Design review of a nanobody against a Bacillaceae tRNA methyltransferase

The target was a tRNA methyltransferase from Bacillaceae, possibly a single domain of it.

Target sequence: MGHLKIFQKIINHKINSITGRELLKYGKQFQISITNEQAEQIAAHLRGKNVNIFNDGERKNLINELANIVGNKKANEINRLFVSFTK

Starting nanobody sequence: EVQLVESGGGLVQPGGSLTLSCAASGFTVSTYVMAWYRQAPGKKRELVAGITPFGSADYMDSVKGRFTISRDNAKNSVYLQMNSLRAEDTAVYYCARLSLSGESLNEEYNSWGQGTLVTVSS

Computed backbone of the complex, before any changes:
């Protein structure tokens, strides 16, 4: 297994285990404004999903689901961030 | 337009320390996995350390506890603090922005700096 794969695993683990508090922190860091309520809803949604954001289909499906929580505009901002991780 | 410029290499005695710097332009380091590689004469380039956008770092076994990778998003820069240097750490050190596309997990797709030479000599 290549060394690059380890970093994919580290990133996926963070996404799938992220807390609402961490989402607010990273939202500020990446300039994506979300409310406390949205952060908790997103965190609850992500727990147990085991999403691989490096898989285009899985990532797109996740973004569609997040749009129901934060709206299409914010979901697109999140998608652009995830795409930057996968380049 | 993507550029990575390493600095801080030099000659150091075994047991000494050096800090390598990598100044990035043409992109923001904050959303990428950034890494340091090294290449000793006659050897393949090898991953030394990497840091994720979330701040998690991973290291090759031989440098764990001696080297620390860090990132300063405000300066758009990445650093490698190297302590307890050994002769086997002698190499050209390269800064890289990793390419993590699932179909292109190949180091040739990374963005690379030109490198900075570290010589550890007794």
């Amino acid at each position: 297994m290549g060394h690059l794969k380890i970093f994919q695993k580290i990133i996926n683990h963070k996404i799938n285990s992220i807390t609402g508090r961490e989402l607010l922190k990273y939202g500020k860091q990446f300039q994506i404004s979300i409310t406390n309520e949205q952060a908790e809803q997103i965190a609850a949604h992500l727990r147990g999903k085991n999403v691989n954001i490096f898989n285009d289909g899985e990532r797109k499906n996740l973004i569609n689901e997040l749009a129901n929580i934060v709206g299409n505009k914010k979901a697109n901002e999140i998608n652009r961030l995830f795409v930057s991780f996968t380049k | 337009e993507v550029q990575l410029v390493e600095s801080g290499g030099g000659l150091v005695q075994p047991g000494g320390s050096l800090t390598l710097s990598c100044a990035a332009s043409g992109f923001t380091v904050s959303t990428y996995v950034m890494a340091w590689y090294r290449q000793a004469p006659g050897k393949k380039r090898e991953l030394v350390a990497g840091i994720t956008p979330f701040g998690s770092a991973d290291y090759m076994d031989s440098v764990k506890g001696r080297f620390t990778i860090s990132r300063d998003n405000a300066k758009n820069s990445v650093y490698l603090q190297m302590n307890s240097l050994r002769a086997e750490d002698t190499a050209v050190y390269y800064c890289a922005r990793l390419s993590l596309s699932g179909e292109s997990l190949n180091e040739e797709y990374n963005s690379w700096g030109q490198g900075t030479l570290v010589t550890v000599s007794s």

All structures and effects on binding described here were computed, and none was tested by experiment.

The first variant carried V33->I/F54->H/S99->G/L100->V, spread over all three CDRs. Swapped into the starting design, these changes were predicted to impair binding severely. Originally, binder V33 had rested on target F7, and binder F54 had sat among target K14, I15, Y26 and F85. Binder L100 had met target L4 and F54 while its backbone hydrogen-bonded to target Q8 and K87. The variant could not be placed reliably on the target, so the loss could not be traced to any one change. The starting design remained the template, meaning the best design so far, on which the next variant was built.

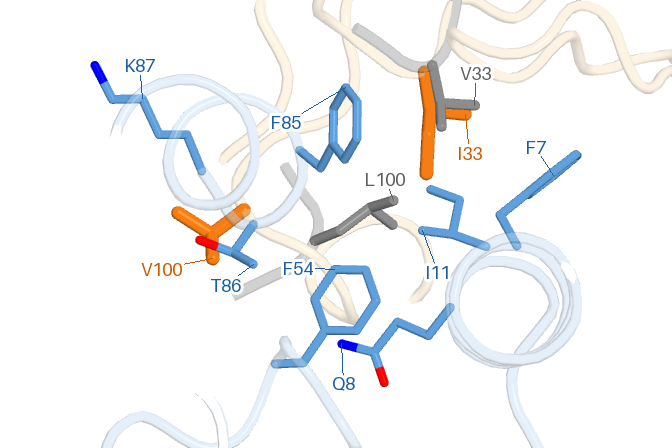
L100->V and V33->I laid onto the template's pose, with old side chains in gray, new ones in orange and target residues, including F7, Q8, F54 and K87, in blue. Each close-up shows one of several predicted models, with close polar atoms joined by dashes; a bond that most other predictions lack is treated as absent in the text.

I51->L/L98->I/S101->R/L105->W was compared with the template, and the predicted advantage went to the template by a wide margin. In CDR3, binder I98 kept target L4 but lost F7, and binder W105 kept target L4 and K5 but lost Q8. The backbone hydrogen bonds from binder positions 100 and 101 to target K87 and T86 also disappeared, while position 51 in CDR2 had little contact either way. A loosened CDR3 was the likely cause, though no change was isolated.

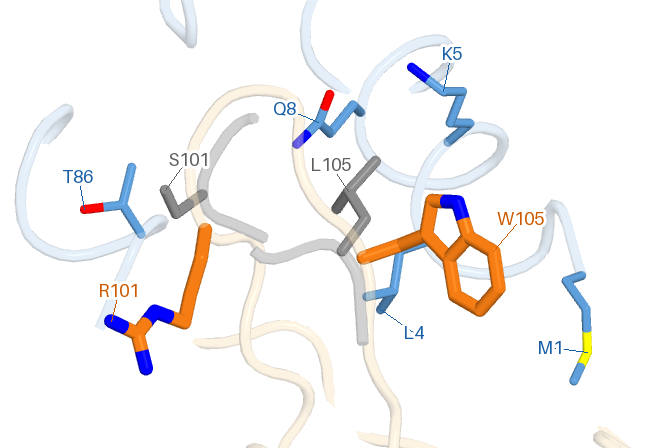
L105->W and S101->R with target M1, L4, K5, Q8 and T86.

Modeling placed F54->N, a single change in CDR2, far below the template. The phenylalanine had lain against target I15, Y26, F85 and K14, a largely nonpolar pocket, and with asparagine no dependable binding arrangement emerged. A small polar amide probably could neither fill this pocket nor repay the cost of shedding its water, which suggested that binder F54 was an anchor.

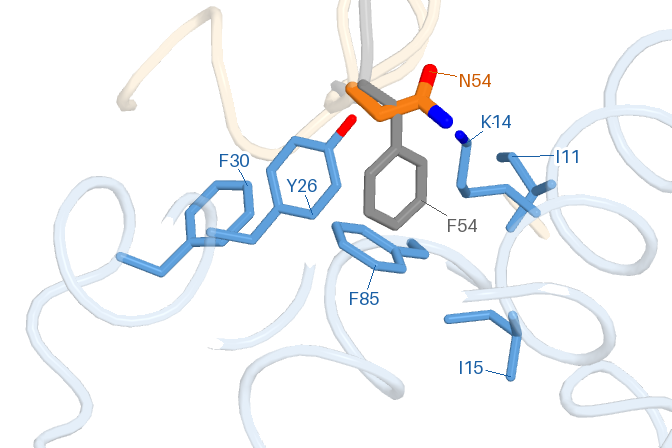
F54->N laid onto the template's pose, among target I11, K14, I15, Y26, F30 and F85.

For S30->V/F54->Y/S99->T/E107->K, binding was expected to fall sharply. In the template, binder S30 and S99 only grazed the target, binder E107 leaned on target L4, and binder F54 filled the pocket. The variant's position was too uncertain to assign new contacts. Burying a tyrosine hydroxyl may have been costly, but the charge reversal or the other changes could also have contributed.

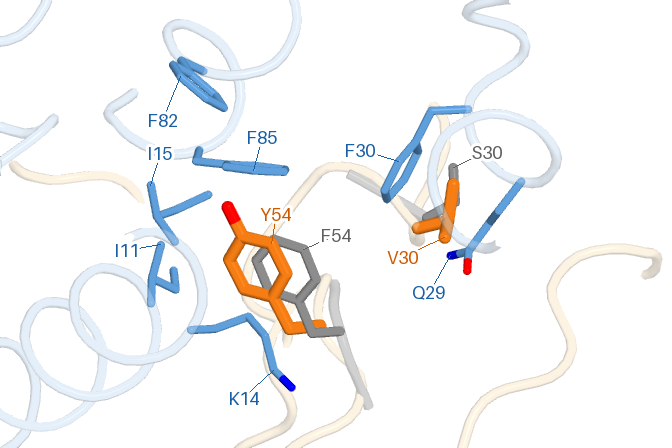
F54->Y and S30->V laid onto the template's pose, near target K14, I15, Q29, F30 and F85.

The CDR2 change S56->D was classed as affinity-enhancing in the prediction. Serine had hardly reached target I10, whereas aspartate settled against it, and binder P53 gained contact with target F30. The negative charge may also have suited the nearby target K14. This variant became the template.

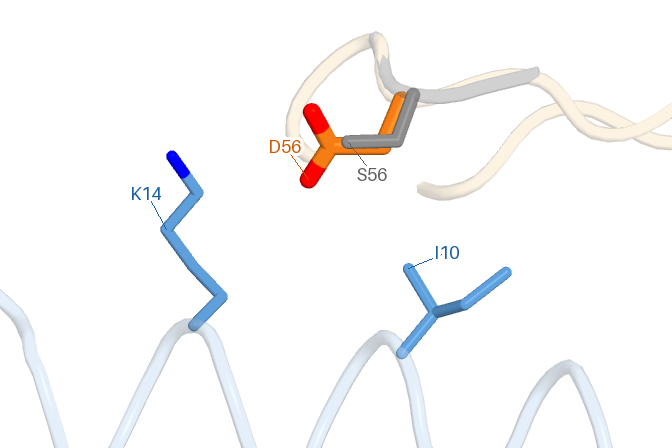
S56->D beside target I10 and K14.

Introduced into that template, S30->I/V33->T/A57->T/D58->H boosted predicted binding. In CDR1, the larger binder I30 reached target Q29, and binder T33, similar in shape to valine, stayed on target F7. In CDR2, binder H58 kept target F7 and exchanged I10 for I6, while binder position 57 made no lasting contact before or after. Binder L100 also came to touch target F7. A histidine ring plausibly suited this nonpolar helix face better than a carboxylate, but the credit could not be divided. All four changes were carried forward.

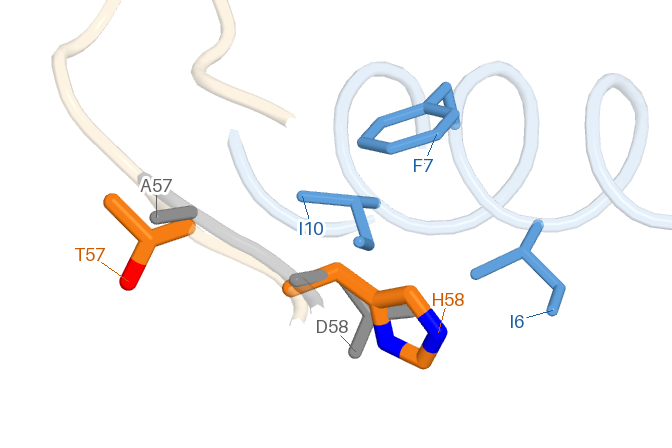
D58->H and A57->T with target I6, F7 and I10.

G102->P against the template was a tie in computed binding. The CDR3 glycine had made a backbone hydrogen bond to target Q8. Proline, which has no backbone NH, lost that bond and laid its ring against target F54, while binder I30 slipped off target Q29. Gains and losses appeared to cancel, and glycine was kept.

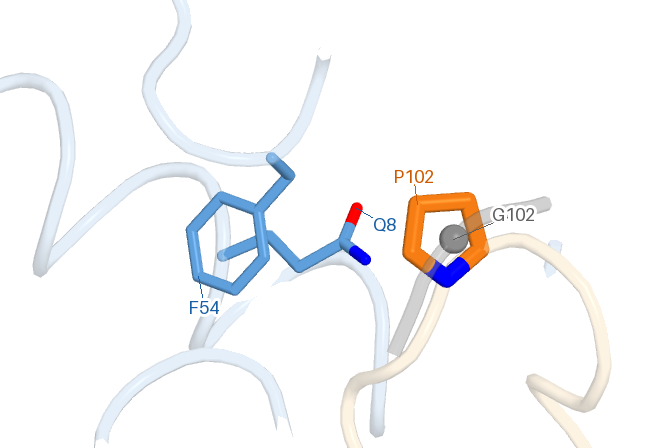
G102->P with target Q8 and F54.

The prediction put S101->N level with the template. Serine and asparagine at this CDR3 position made the same backbone-to-backbone hydrogen bond with target T86. Such a bond does not involve the side chain, which probably explained the tolerance. The change was not adopted.

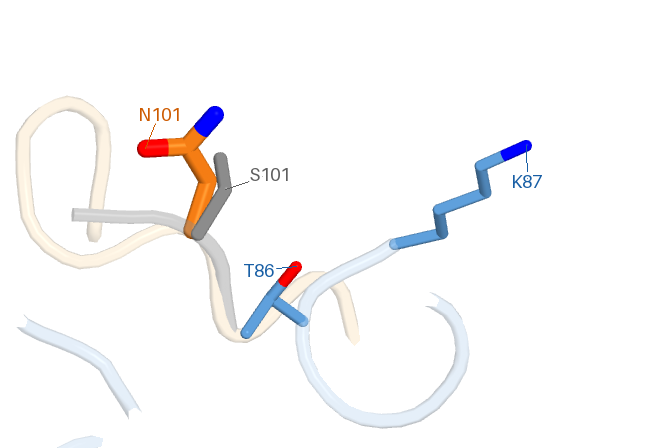
S101->N next to target T86 and K87.

With F54->L, the model expected binding to hold. Leucine retained target K14, Y26 and F85 and the backbone hydrogen bond to Y26, but no longer reached I15 or F30. Binder P53 traded target F30 for I11 and lost its hydrogen bond to target Q29, while binder I30 picked up target F30. Taken with the asparagine result, this suggested that the pocket needed nonpolar bulk more than an aromatic ring. The template kept phenylalanine.

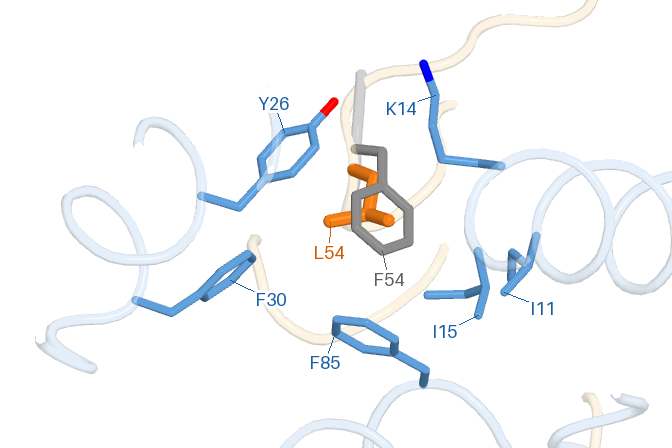
F54->L among target I11, K14, I15, Y26, F30 and F85.

The variant N106->I was classed as neutral for predicted affinity. Both side chains at this CDR3 position merely brushed target L4, so the added hydrophobic surface seemed to have little to cover. Elsewhere, binder Y37 and E107 formed hydrogen bonds to target H3, and E107 left target L4, with no net benefit. The template was unchanged.

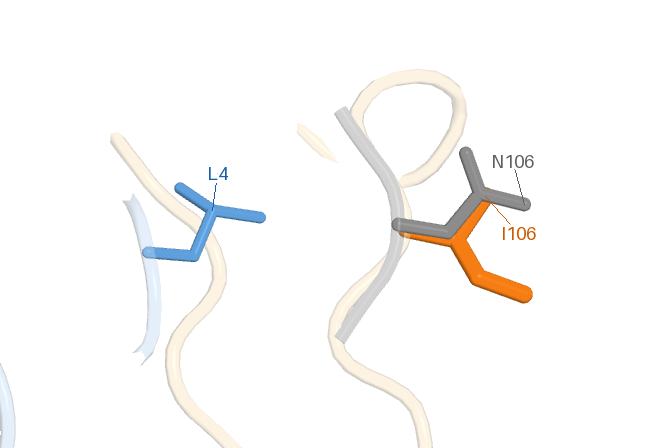
N106->I near target L4.

Placed in the template, I30->T/T31->Y/G50->Y/G102->N greatly weakened modeled binding. Several new contacts formed: binder Y31 extended to target S84, binder Y50 lay on target F7 and I10, and binder N102 hydrogen-bonded to target Q8 and the backbone of target F54. However, binder T30 scarcely reached target Q29, and binder T33, T52 and P53 lost target F7, I10 and F30, respectively. The new rings may have crowded out neighbors that already fitted well, and the variant was dropped.

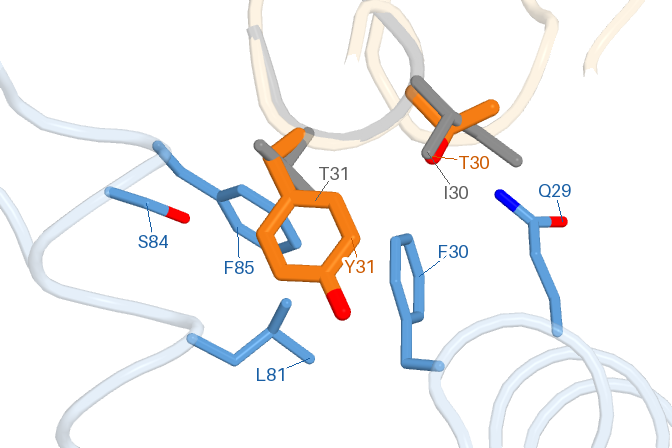
T31->Y and I30->T with target Q29, F30, L81, S84 and F85.

Between S101->E and the template, predicted binding came out even. Glutamate preserved the backbone bond to target T86 and added contact with target K87, and binder I30 gained target F30. Despite the opposite charges, no salt bridge to K87 appeared. The backbone again seemed to be what mattered at this position, and serine stayed.

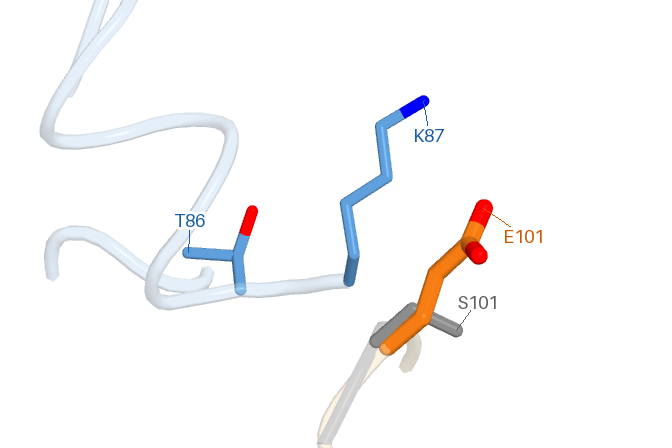
S101->E alongside target T86 and K87.

I30->V/F54->I/S99->G/N106->Y ranked far below the template in computed binding. Binder I54 touched the same target residues as leucine had, binder V30 largely withdrew from target Q29, and binder positions 99 and 106 remained marginal. Binder T31 and P53 lost target F30, and P53 lost its bond to target Q29, although binder Y37 gained one to target H3. Some of these losses had been tolerated with leucine, so the contacts did not fully explain the drop. Isoleucine's branching near the backbone or a more flexible CDR3 might have contributed. None of the changes was kept.

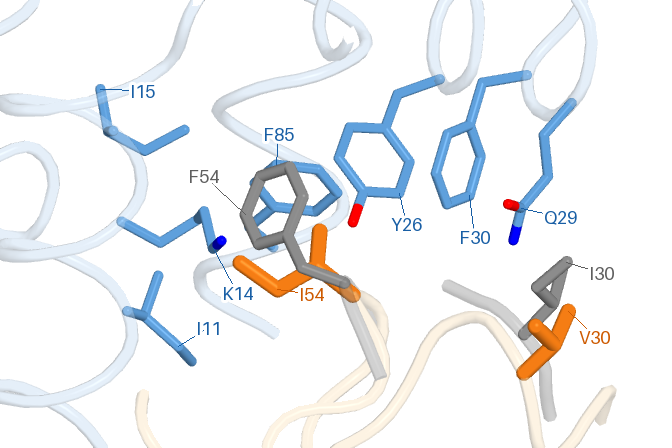
F54->I and I30->V with target K14, I15, Y26, Q29, F30 and F85.

For G50->W/D56->W/L100->S/N106->W, the model expected a steep fall in binding. The nanobody shifted on the target. Binder W50 and W106 both pressed on target F7, and binder W56 entered the pocket around target Y26 and F85, giving up a salt bridge to target K14 that aspartate made in this template. Binder S100 formed hydrogen bonds to the target backbone but lost leucine's contacts with target L4 and F7. Binder I30, T31 and L47 lost contacts too. The tryptophans probably gained their surface at the expense of the existing fit, though the loss of leucine could have mattered as much. The template stood.

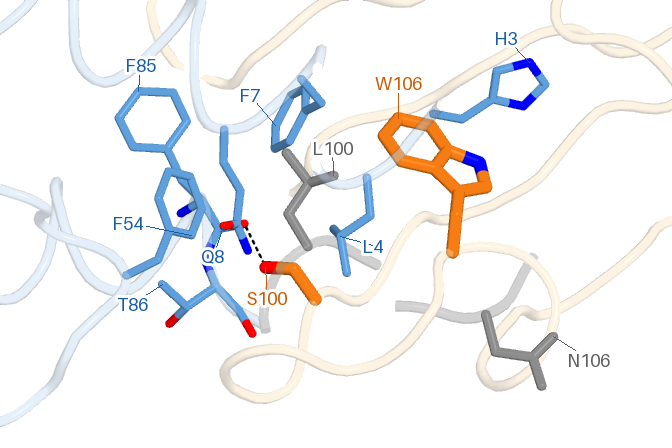
L100->S and N106->W with target H3, L4, F7, Q8, F54, F85 and T86.

L105->Q was predicted to be affinity-neutral. The CDR3 leucine had lain across target L4, K5 and Q8, whereas glutamine stayed on K5 and hydrogen-bonded to the backbone of L4. A polar bond apparently made up for the lost nonpolar contact. Leucine was retained.

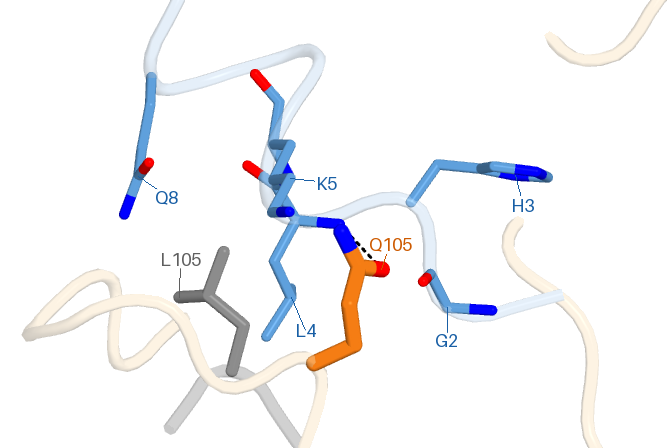
L105->Q with target G2, H3, L4, K5 and Q8.

Swapped into the template, L100->K impaired predicted binding. Lysine kept target F54 and the backbone bond to target K87, and it touched target T86, but it lost target L4 and F7 and the hydrogen bond to Q8. The disturbance spread along CDR3, as binder S101 lost its bond to target T86 and binder L105 left target Q8. A charged side chain seemed a poor substitute for leucine on this nonpolar patch, and the change was discarded.

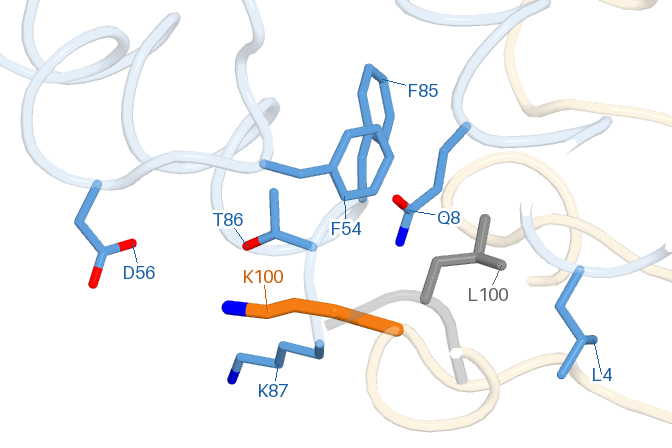
L100->K with target L4, Q8, F54, D56, F85, T86 and K87.

When F54->W was weighed against the template, the template had the advantage in modeled binding. Tryptophan kept most of the pocket contacts and reached target I18. Both it and binder P53 lost target F30, which binder I30 picked up. The contacts alone did not clearly account for the decline, but the larger ring may have exceeded what the pocket comfortably held. Phenylalanine stayed.

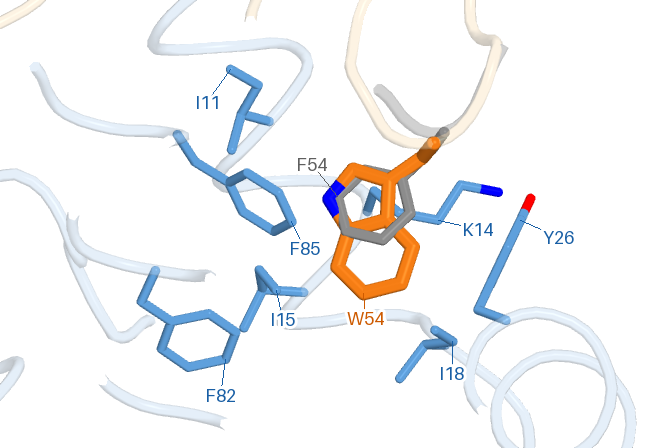
F54->W among target I11, K14, I15, I18, Y26, F82 and F85.

The calculation placed Y32->S above the template. The CDR1 tyrosine had only skimmed target S84 and K87, and serine made no persistent contact at all. The gains lay elsewhere: binder R97 met target K87, binder L100 closed on target Q8, and binder P53 reached target I11. Removing a bulky ring that contributed little may have let the neighboring loops seat more closely. This variant became the template.

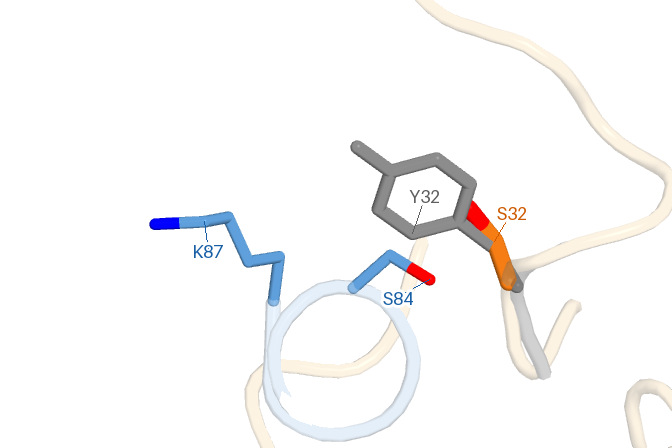
Y32->S near target S84 and K87.

With G50->M/L98->Y/S101->N/N110->M, binding was expected to drop substantially. Binder M50 reached target I6 and F7, and binder Y98 kept target F7 but exchanged L4 for H3. Binder L47 and H58 lost target F7, binder R97 lost target K87, and binder M110 stayed clear of the target. Binder N101 lost the backbone bond to target T86, although the same change alone had preserved it on the previous template. Crowding around target F7 was a plausible cause, and gains that included a salt bridge from binder D56 to target K14 did not compensate. The changes were not kept.

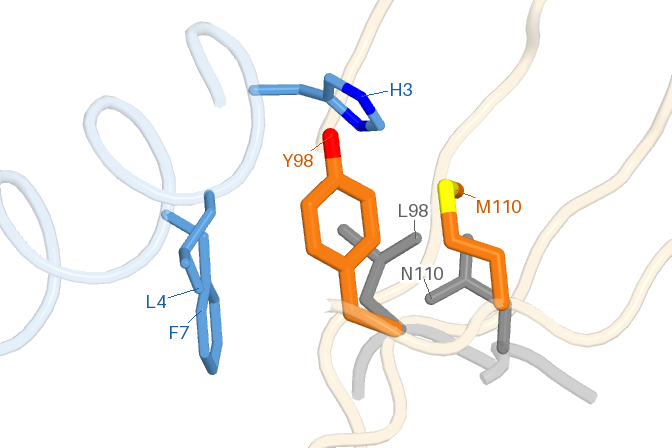
L98->Y and N110->M with target H3, L4 and F7.

The best design overall carried S30->I/Y32->S/V33->T/S56->D/A57->T/D58->H. It was predicted to bind far better than the starting nanobody, and its interface was modeled with confidence.

Final sequence: EVQLVESGGGLVQPGGSLTLSCAASGFTVITSTMAWYRQAPGKKRELVAGITPFGDTHYMDSVKGRFTISRDNAKNSVYLQMNSLRAEDTAVYYCARLSLSGESLNEEYNSWGQGTLVTVSS

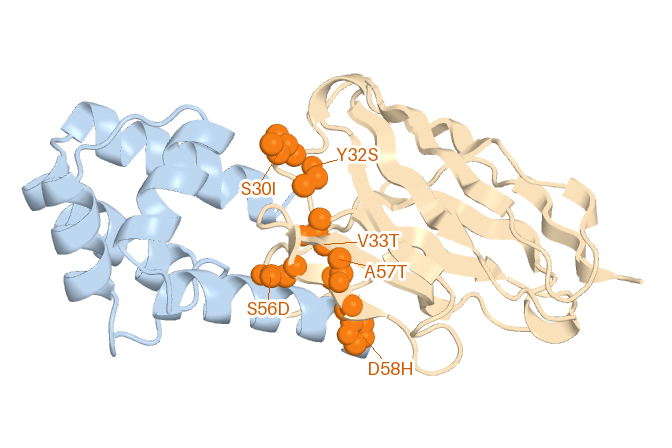
The whole final complex, with the target in pale blue, the binder in pale orange and the side chains that differ from the start as orange spheres.

The predictions favored a binder with two nonpolar anchors. Binder position 54, in the pocket formed by target K14, I15, Y26, F30 and F85, did best with phenylalanine or leucine, worse with tryptophan and far worse with asparagine. Binder position 100 favored leucine over lysine against target L4, F7 and F54. Around it, the backbone of binder residues 100 to 102 bonded to target Q8 and the target's C-terminal end, an arrangement that appeared worth preserving. The side chains at binder positions 101, 102, 105 and 106 accepted the single changes tried, without gain.

Between the anchors, the favored design covered the target helix from H3 to I11 with binder T33, L47, T52, P53, H58, L98 and L105. Predicted improvements came from modest changes around this core: aspartate at binder position 56, a small serine at 32, and I30, T33, T57 and H58 as a group. The predictions argued against polar or charged anchors and, less directly, against added bulk near target F7. Every variant that enlarged binder G50 or replaced binder L98 fared far worse, though always alongside other changes, and the new contacts made by large side chains in those variants did not make up for the ones that were lost.